# Recognition of a BlaI/MecI/CopY family regulator by a minibinder

The target was a BlaI/MecI/CopY family transcriptional regulator from Acidobacteriaceae.

Target sequence: MAETVKLSKLEYRLMQVLWSQGASSVRAIQQALPEKRRPAYTTVQTTIFRMESKGIVERAGQAGAAYLFAPRITREKAQRALIEDLLAMFGGVSQPVMAYLVDSGKLSLADVKEAEQALQQRKKGGKA

Starting binder: SPFTEEELEDIIVELLFEIFDVGDELAEGGKSRREYARLMRELIKLLIELIIALMQYVEARRRRNEENQ

Co-folded model of the target and the binder:
Amino acid sequence: MAETVKLSKLEYRLMQVLWSQGASSVRAIQQALPEKRRPAYTTVQTTIFRMESKGIVERAGQAGAAYLFAPRITREKAQRALIEDLLAMFGGVSQPVMAYLVDSGKLSLADVKEAEQALQQRKKGGKA
Amino acid sequence: SPFTEEELEDIIVELLFEIFDVGDELAEGGKSRREYARLMRELIKLLIELIIALMQYVEARRRRNEENQ
């Protein structure tokens, strides 16, 4: 019923730039991406225009001759949509797959404990 | 202290993009067997972390929903 915003990998990375640095030109967005495997300018431009037609970004002014684009969806809304897609993909299979991998010897309990420890190390803000 | 729902949302997205980056590196080709094996182990560990984080997120959301009822 409600429309779900589905972002491709590239679209999501472009949105992360916009949420972080605010309204930006296509060039500024492109240059904010990591240099390794950085998409060509025209790829970013085409993607931004498609996101505009989908209502995900909007034109928010100009800097000289360049239009600036700003997000129309919040980071929180996009994150929740992504997580719901992940949960739908994993919802029926995650526990059986984990149990199978452990039973088959492909994954040890030590591997699981190591991953739990790595996950805990990602959180620093809850202890400040 | 346990992860908040918001903290888990950020961690899950971070893990997903780390997984994408390892996947992109694996797809490049030109790697020794040792390098390939290392990247595969890293990918598996990240996937396990993601599954655990998703399970914690579902539990955190369930607790919030019960409090709001």

All structures and effects described here were predicted by computation and assessed at the binding interface, not measured.

## The polar rim

The first mutant was F3L/L15A/D24L/E49D. Binder Phe3 had rested against target Leu119, Gln120 and Lys123, binder Leu15 and Glu49 had met target Arg122, and binder Asp24 had paired with target Lys9. The modelled interaction got weaker. No reliable binding mode emerged, perhaps because shortened side chains and a lost charge loosened several parts of the interface at once. The starting design remained the current lead.

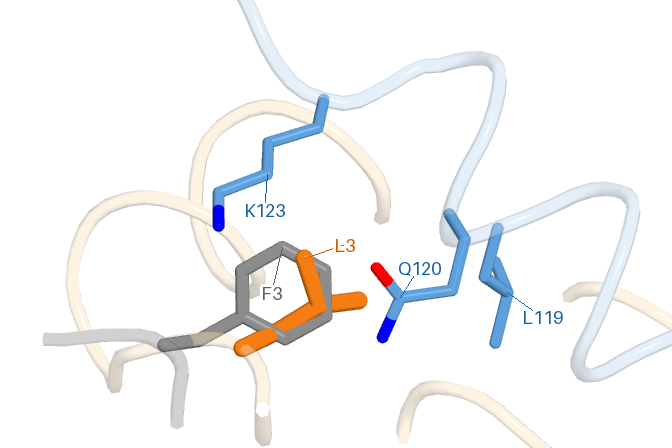
F3L beside target Leu119, Gln120 and Lys123, with the old side chain gray, the new one orange and target residues blue. In every panel, a dashed line is a polar contact in that particular model; some don't hold up in repeat predictions, and the text doesn't count them.

E25D shortened a glutamate in the binder's first helix that had only grazed target Arg37. This edit was predicted to boost binding and was carried forward. Asp25 formed salt bridges with target Lys36 and Arg37, suggesting that the shorter side chain placed the same charge more favorably against this basic loop.

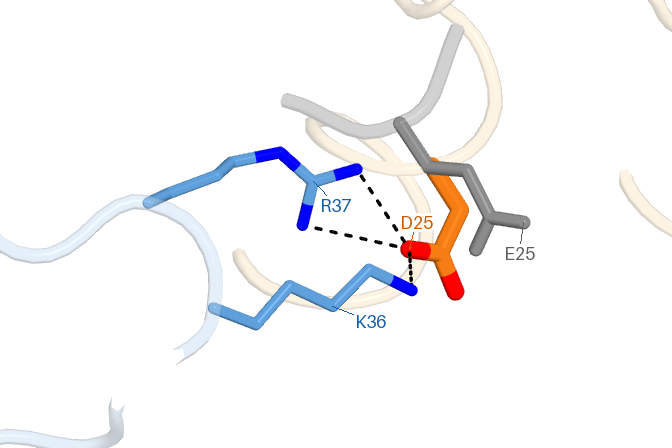
E25D with target Lys36 and Arg37.

In E9Q/L46H/R61K, binder Glu9 had touched target Gln79 and Ile83 and paired with Arg80. Binder Leu46 had brushed target Arg122, and binder Arg61 had paired with target Glu84. The modelled interface deteriorated. Lys61 kept its salt bridge and His46 stayed marginal, but Gln9 retained only target Ile83, and binder Leu16 lost target Leu86. Neutralizing position 9 was a plausible cause, though it was not tested alone.

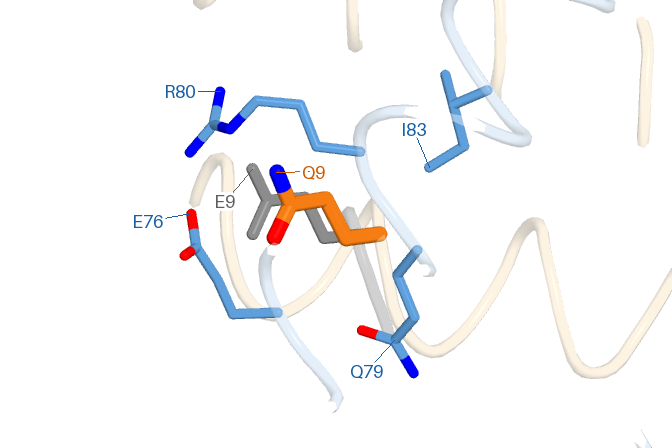
E9Q with target Glu76, Gln79, Arg80 and Ile83.

## The faces of the binder's helices

F17Y/I48P/A53Q altered binder Phe17, which lay against target Tyr12 and Arg13; Ile48, nestled among target Met98, Leu107, Val112 and their neighbors; and Ala53, which touched target Leu119. The mutant was predicted to diminish binding. Its placement was uncertain, but proline may have disrupted the second helix, or glutamine may have crowded a site suited to alanine.

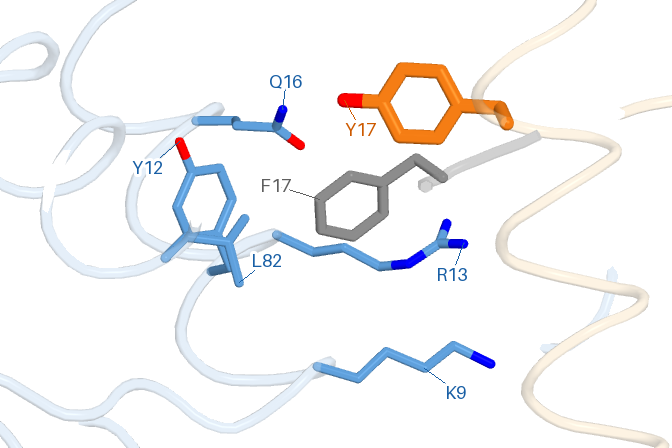
F17Y laid onto the earlier design's pose, with target Lys9, Tyr12, Arg13, Gln16 and Leu82.

I51L moved the branch of a binder side chain that contacted target Met98. The modelled interaction was essentially unchanged, and Ile51 stayed. Leucine reached target Phe90 instead, apparently trading one hydrophobic contact for another of similar worth.

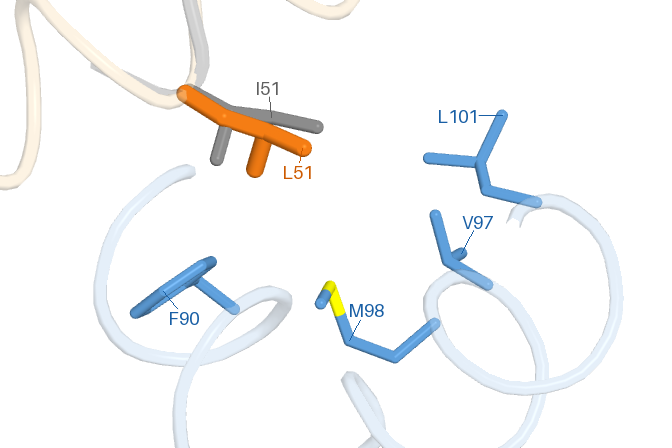
I51L among target Phe90, Val97, Met98 and Leu101.

E9Y/E28D/L54D/Y57W changed binder Glu9 and Glu28, the partners of target Arg80 and Arg37. It also replaced binder Leu54, seated against target Leu86, Leu87 and Phe90, and Tyr57, against target Ile83 and Leu87. The modelled interface deteriorated sharply. No dependable pose remained. Burying aspartate in a hydrophobic patch was the likeliest fault, since a carboxylate sheds water at great cost, but the other edits could have contributed.

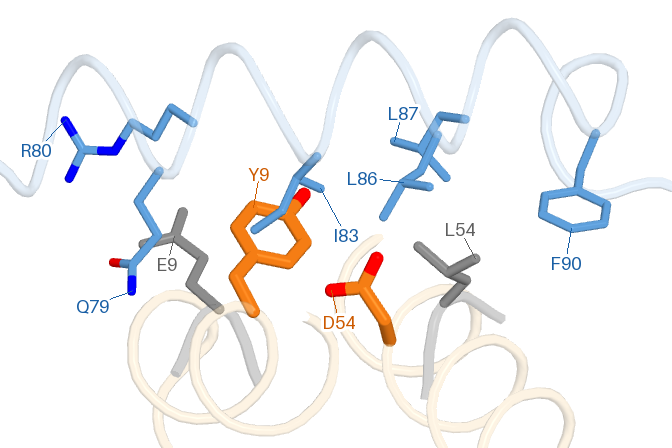
E9Y and L54D laid onto the earlier design's pose, with target Gln79, Arg80, Ile83, Leu86, Leu87 and Phe90.

E9W/I11Y/I12F/E49W introduced aromatic rings where binder Glu9 and Ile12 had met target Ile83, and binder Ile11 and Glu49 had met target Arg122. Predicted binding diminished greatly. The binder could not be placed with confidence; added bulk and the removal of salt bridges to target Arg80 and Arg122 were both possible reasons.

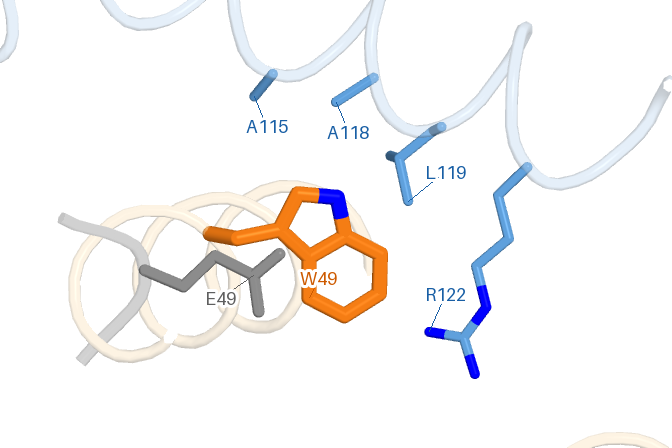
E49W with target Ala115, Ala118, Leu119 and Arg122.

F20W enlarged a binder ring that leaned on target Lys9. The modelled interaction got stronger, and this mutant became the current lead. Trp20 kept that contact and reached target Tyr12, while binder Phe17 gained target Gln16. The broader indole probably covered surface that phenylalanine had left open.

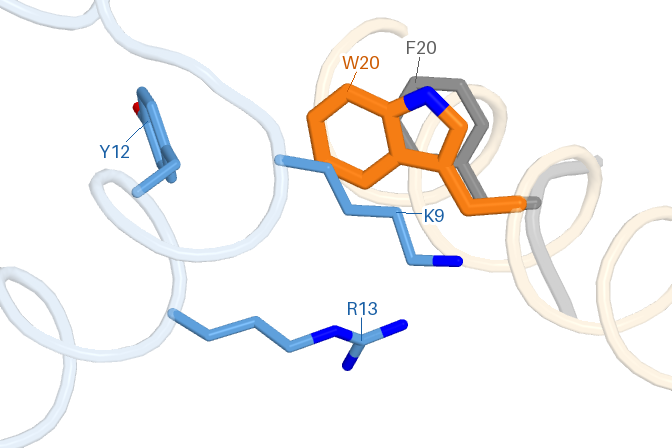
F20W with target Lys9, Tyr12 and Arg13.

## Along the second helix

I44R placed a long, charged side chain where binder Ile44 had made no lasting target contact. Predicted binding stayed about level, so the edit was set aside. Arg44 did pair with target Asp111 and hydrogen-bond to the backbone of Lys106, and binder Glu7 gained a salt bridge to target Lys123, but binder Ile52 lost target Ala115. Exposed polar bonds compete with water, which may have limited their value.

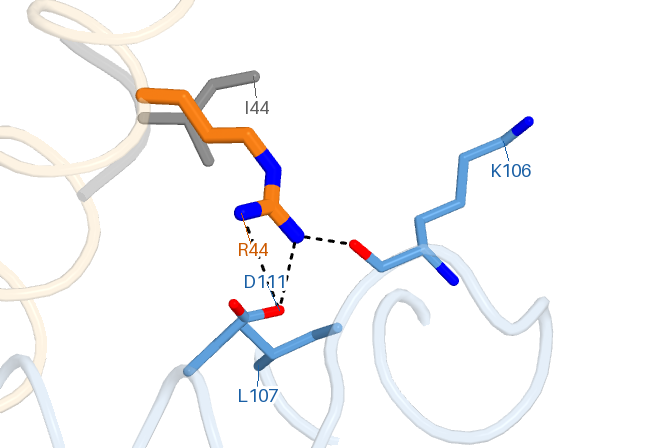
I44R with target Lys106, Leu107 and Asp111.

M55F replaced another binder residue without a steady partner. The modelled interface neither improved nor deteriorated, and the current lead stood. Phenylalanine likewise made no persistent contact, which probably explained the indifference.

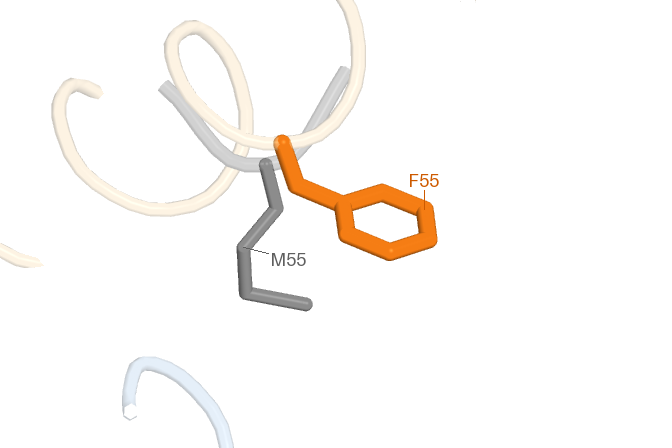
M55F, with no target residue close enough to be drawn.

L50M/A53Y/L54N changed binder Leu50, which touched target Phe90; Ala53, beside target Leu119; and Leu54, on the patch of target Leu86, Leu87 and Phe90. The modelled interaction became much weaker. No credible pose was found. A polar amide at position 54 and a large ring at 53 both seemed ill suited to this close hydrophobic fit.

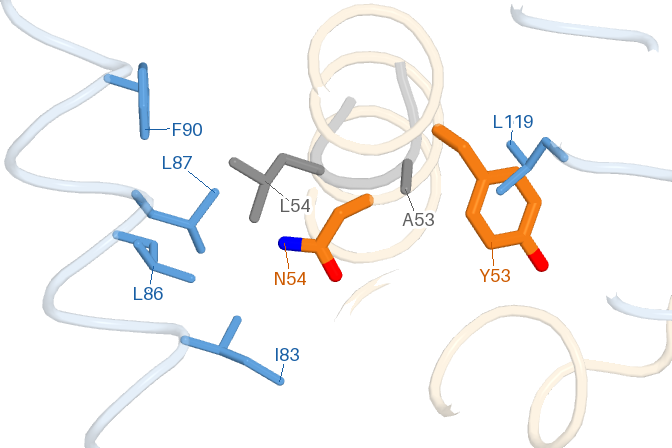
L54N and A53Y laid onto the earlier design's pose, with target Ile83, Leu86, Leu87, Phe90 and Leu119.

In D10P/I44R/E49Q/M55F, binder Asp10 had skimmed target Gln79, and binder Ile44 and Met55 had lacked stable partners. Binder Glu49 had lain along target Ala115, Ala118 and Leu119 while pairing with Arg122. The modelled interface improved, and all four edits entered the current lead. Gln49 hydrogen-bonded to target Arg122, Arg44 again engaged target Lys106 and Asp111, and Phe55 reached target Met98, while Pro10 stayed peripheral. Binder Glu7 and Ile11 also gained target Lys123. Because I44R and M55F had each been neutral alone, the gain presumably came from the other edits or from the combination.

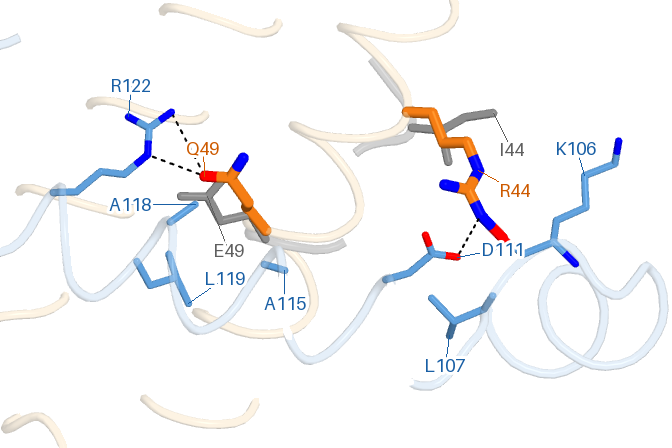
E49Q and I44R with target Lys106, Leu107, Asp111, Ala115, Ala118, Leu119 and Arg122.

I51L was then tried in this background, where binder Ile51 still touched target Met98. Binding was predicted to hold steady, and isoleucine was retained. Leu51 contacted target Val93 as well as Met98, but binder Val58 lost target Leu87. The site appeared to accept either isomer.

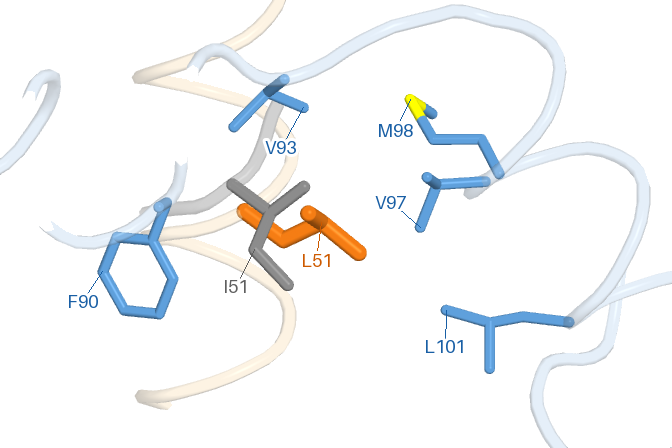
I51L among target Phe90, Val93, Val97, Met98 and Leu101.

## Around the target's terminal helices and basic loop

F3W/L15V/I48V involved binder Phe3, against target Leu119, Gln120 and Lys123; Leu15, against target Arg122; and Ile48, against target Leu107. This mutant was predicted to boost binding and became the current lead. Both valines kept those partners, and Trp3 added a hydrogen bond to target Glu116, although binder Phe17 lost target Gln16. The indole NH offered a possible explanation, but no edit was isolated.

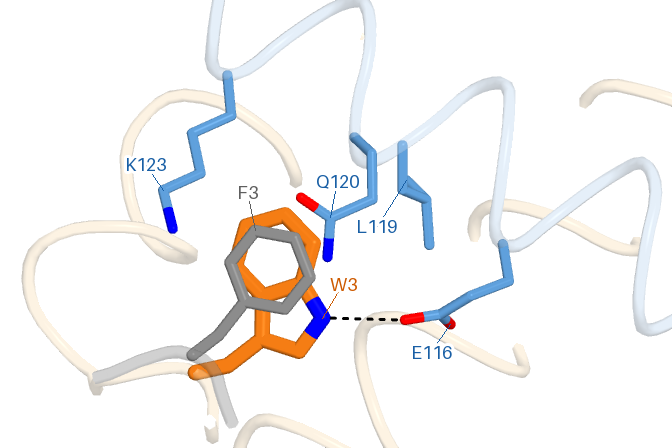
F3W with target Glu116, Leu119, Gln120 and Lys123.

D24R reversed the charge of binder Asp24, which had paired with target Lys9 and lain against Arg37. The modelled interaction weakened. Arg24 still touched target Arg37 and made a backbone hydrogen bond with it, but now brought positive charge close to both basic residues. Repulsion in place of a salt bridge was the likely cause.

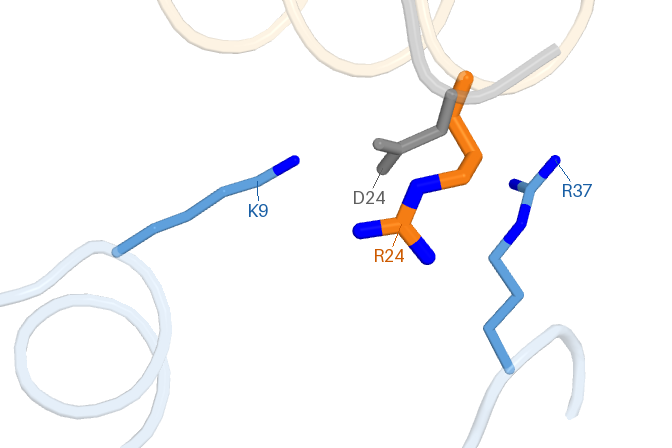
D24R with target Lys9 and Arg37.

F17M exchanged the binder ring lying on target Tyr12 and Arg13 for a flexible chain. The modelled interface improved, and the edit was kept. Met17 held only target Tyr12, but binder Trp20 regained Tyr12 and reached target Leu82, and binder Leu50 met target Leu86. The slimmer residue may have let its neighbors settle closer.

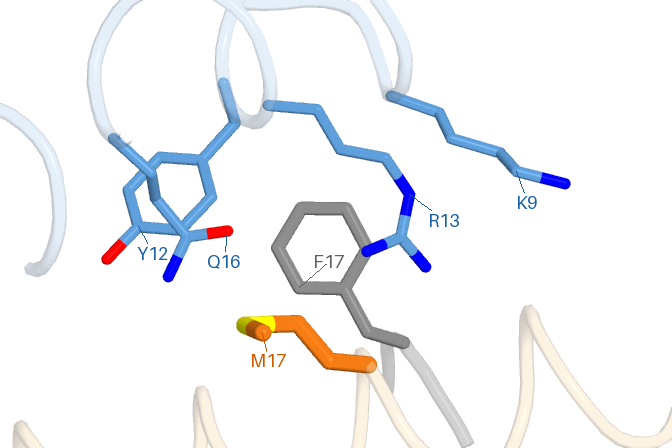
F17M with target Lys9, Tyr12, Arg13 and Gln16.

## The central patch and its margins

R62K swapped one basic residue for another at a binder position with no regular target contact. The modelled interaction was little changed, and Arg62 stayed. Lysine found no partner either, as expected of a conservative edit outside the interface.

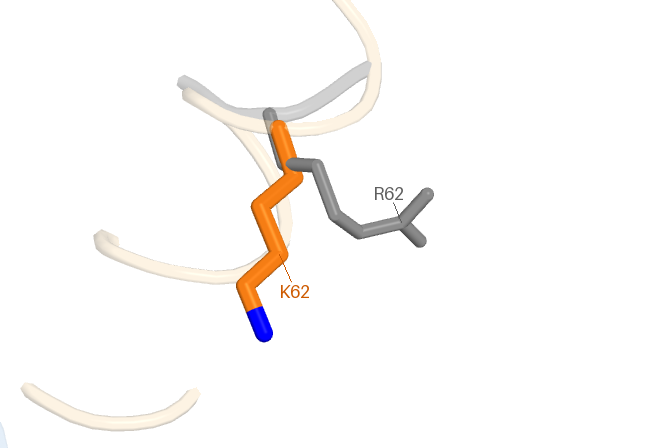
R62K, with no target residue near enough to be drawn.

In M17R/D21S/R44H/L54N, binder Met17 had touched target Tyr12, binder Asp21 and Arg44 had paired with target Arg13 and Asp111, and binder Leu54 had covered the hydrophobic patch. The mutant was predicted to diminish binding severely. Arg17 merely grazed target Gln16, Ser21 had no stable partner, His44 kept just a hydrogen bond to target Asp111, and Asn54 retained only target Phe90. Binder Asp25 also lost target Lys36. Hydrophobic and electrostatic losses probably compounded each other.

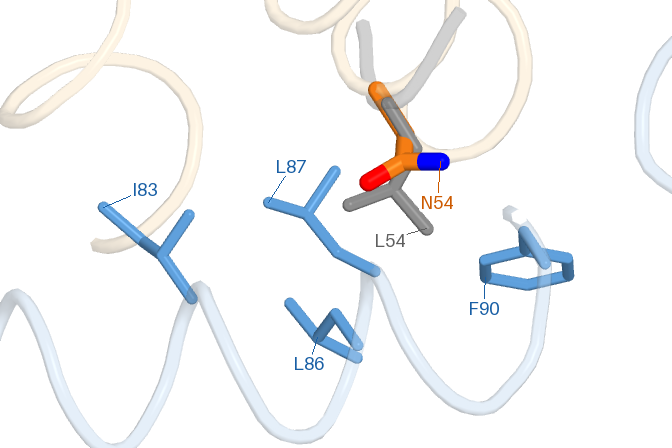
L54N with target Ile83, Leu86, Leu87 and Phe90.

E9Q/E14D/V48G/L54F changed binder Glu9 and Glu14, the partners of target Arg80 and Arg122; Val48, against target Leu107 and Ala115; and Leu54 on the central patch. The modelled interaction got weaker. Phe54 preserved leucine's contacts and Gln9 hydrogen-bonded to the backbone of target Glu76, but both salt bridges vanished, Gly48 hardly reached the target, and binder Trp20 lost target Tyr12 and Leu82. These losses seemed likelier causes than the new ring, though the edits could not be separated.

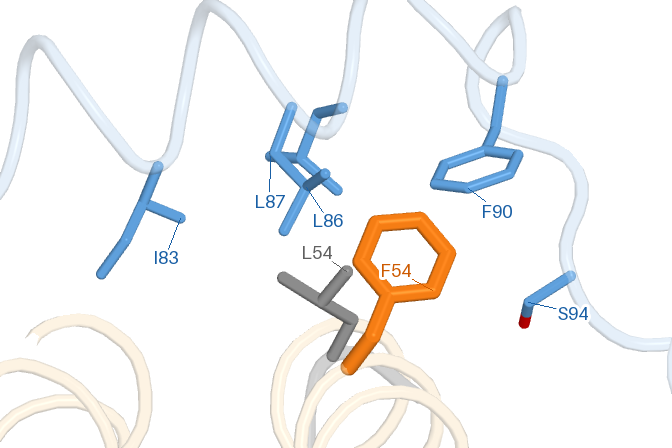
L54F with target Ile83, Leu86, Leu87, Phe90 and Ser94.

## The whole interface

The best design carried F3W/D10P/L15V/F17M/F20W/E25D/I44R/I48V/E49Q/M55F. Its modelled interface was confidently placed and greatly improved over the start.

Final binder: SPWTEEELEPIIVEVLMEIWDVGDDLAEGGKSRREYARLMRELRKLLVQLIIALFQYVEARRRRNEENQ

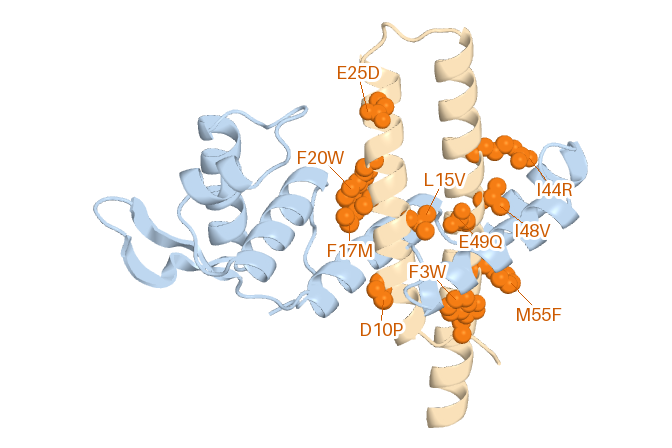
The final complex, with the target pale blue, the binder pale orange and side chains that differ from the start as orange spheres.

The predictions favored a hydrophobic center, with binder Leu54 on target Leu86, Leu87 and Phe90, supported by binder Ile12, Leu16, Leu50 and Tyr57. Binder Trp3, Val48, Ile52 and a small Ala53 covered the target's surface from Leu107 to Lys123. Near target Tyr12, the preferred pairing was a broad tryptophan at binder position 20 and a flexible methionine at 17.

Around this center, the predictions favored binder acids facing the target's basic residues: Glu9 for Arg80, Glu14 and Glu18 for Arg122, Asp21 for Arg13, and Asp24, Asp25 and Glu28 for the cluster of Lys9, Lys36 and Arg37. Binder position 49 accepted a neutral hydrogen-bonding partner for target Arg122, and positions 51 and 62 tolerated conservative swaps.

The clearest thing to avoid was positive charge at binder position 24. Polar residues at 54, larger side chains at 53, proline or glycine at 48 and loss of the acid at 9 also accompanied weaker predicted binding, although each was seen only alongside other edits.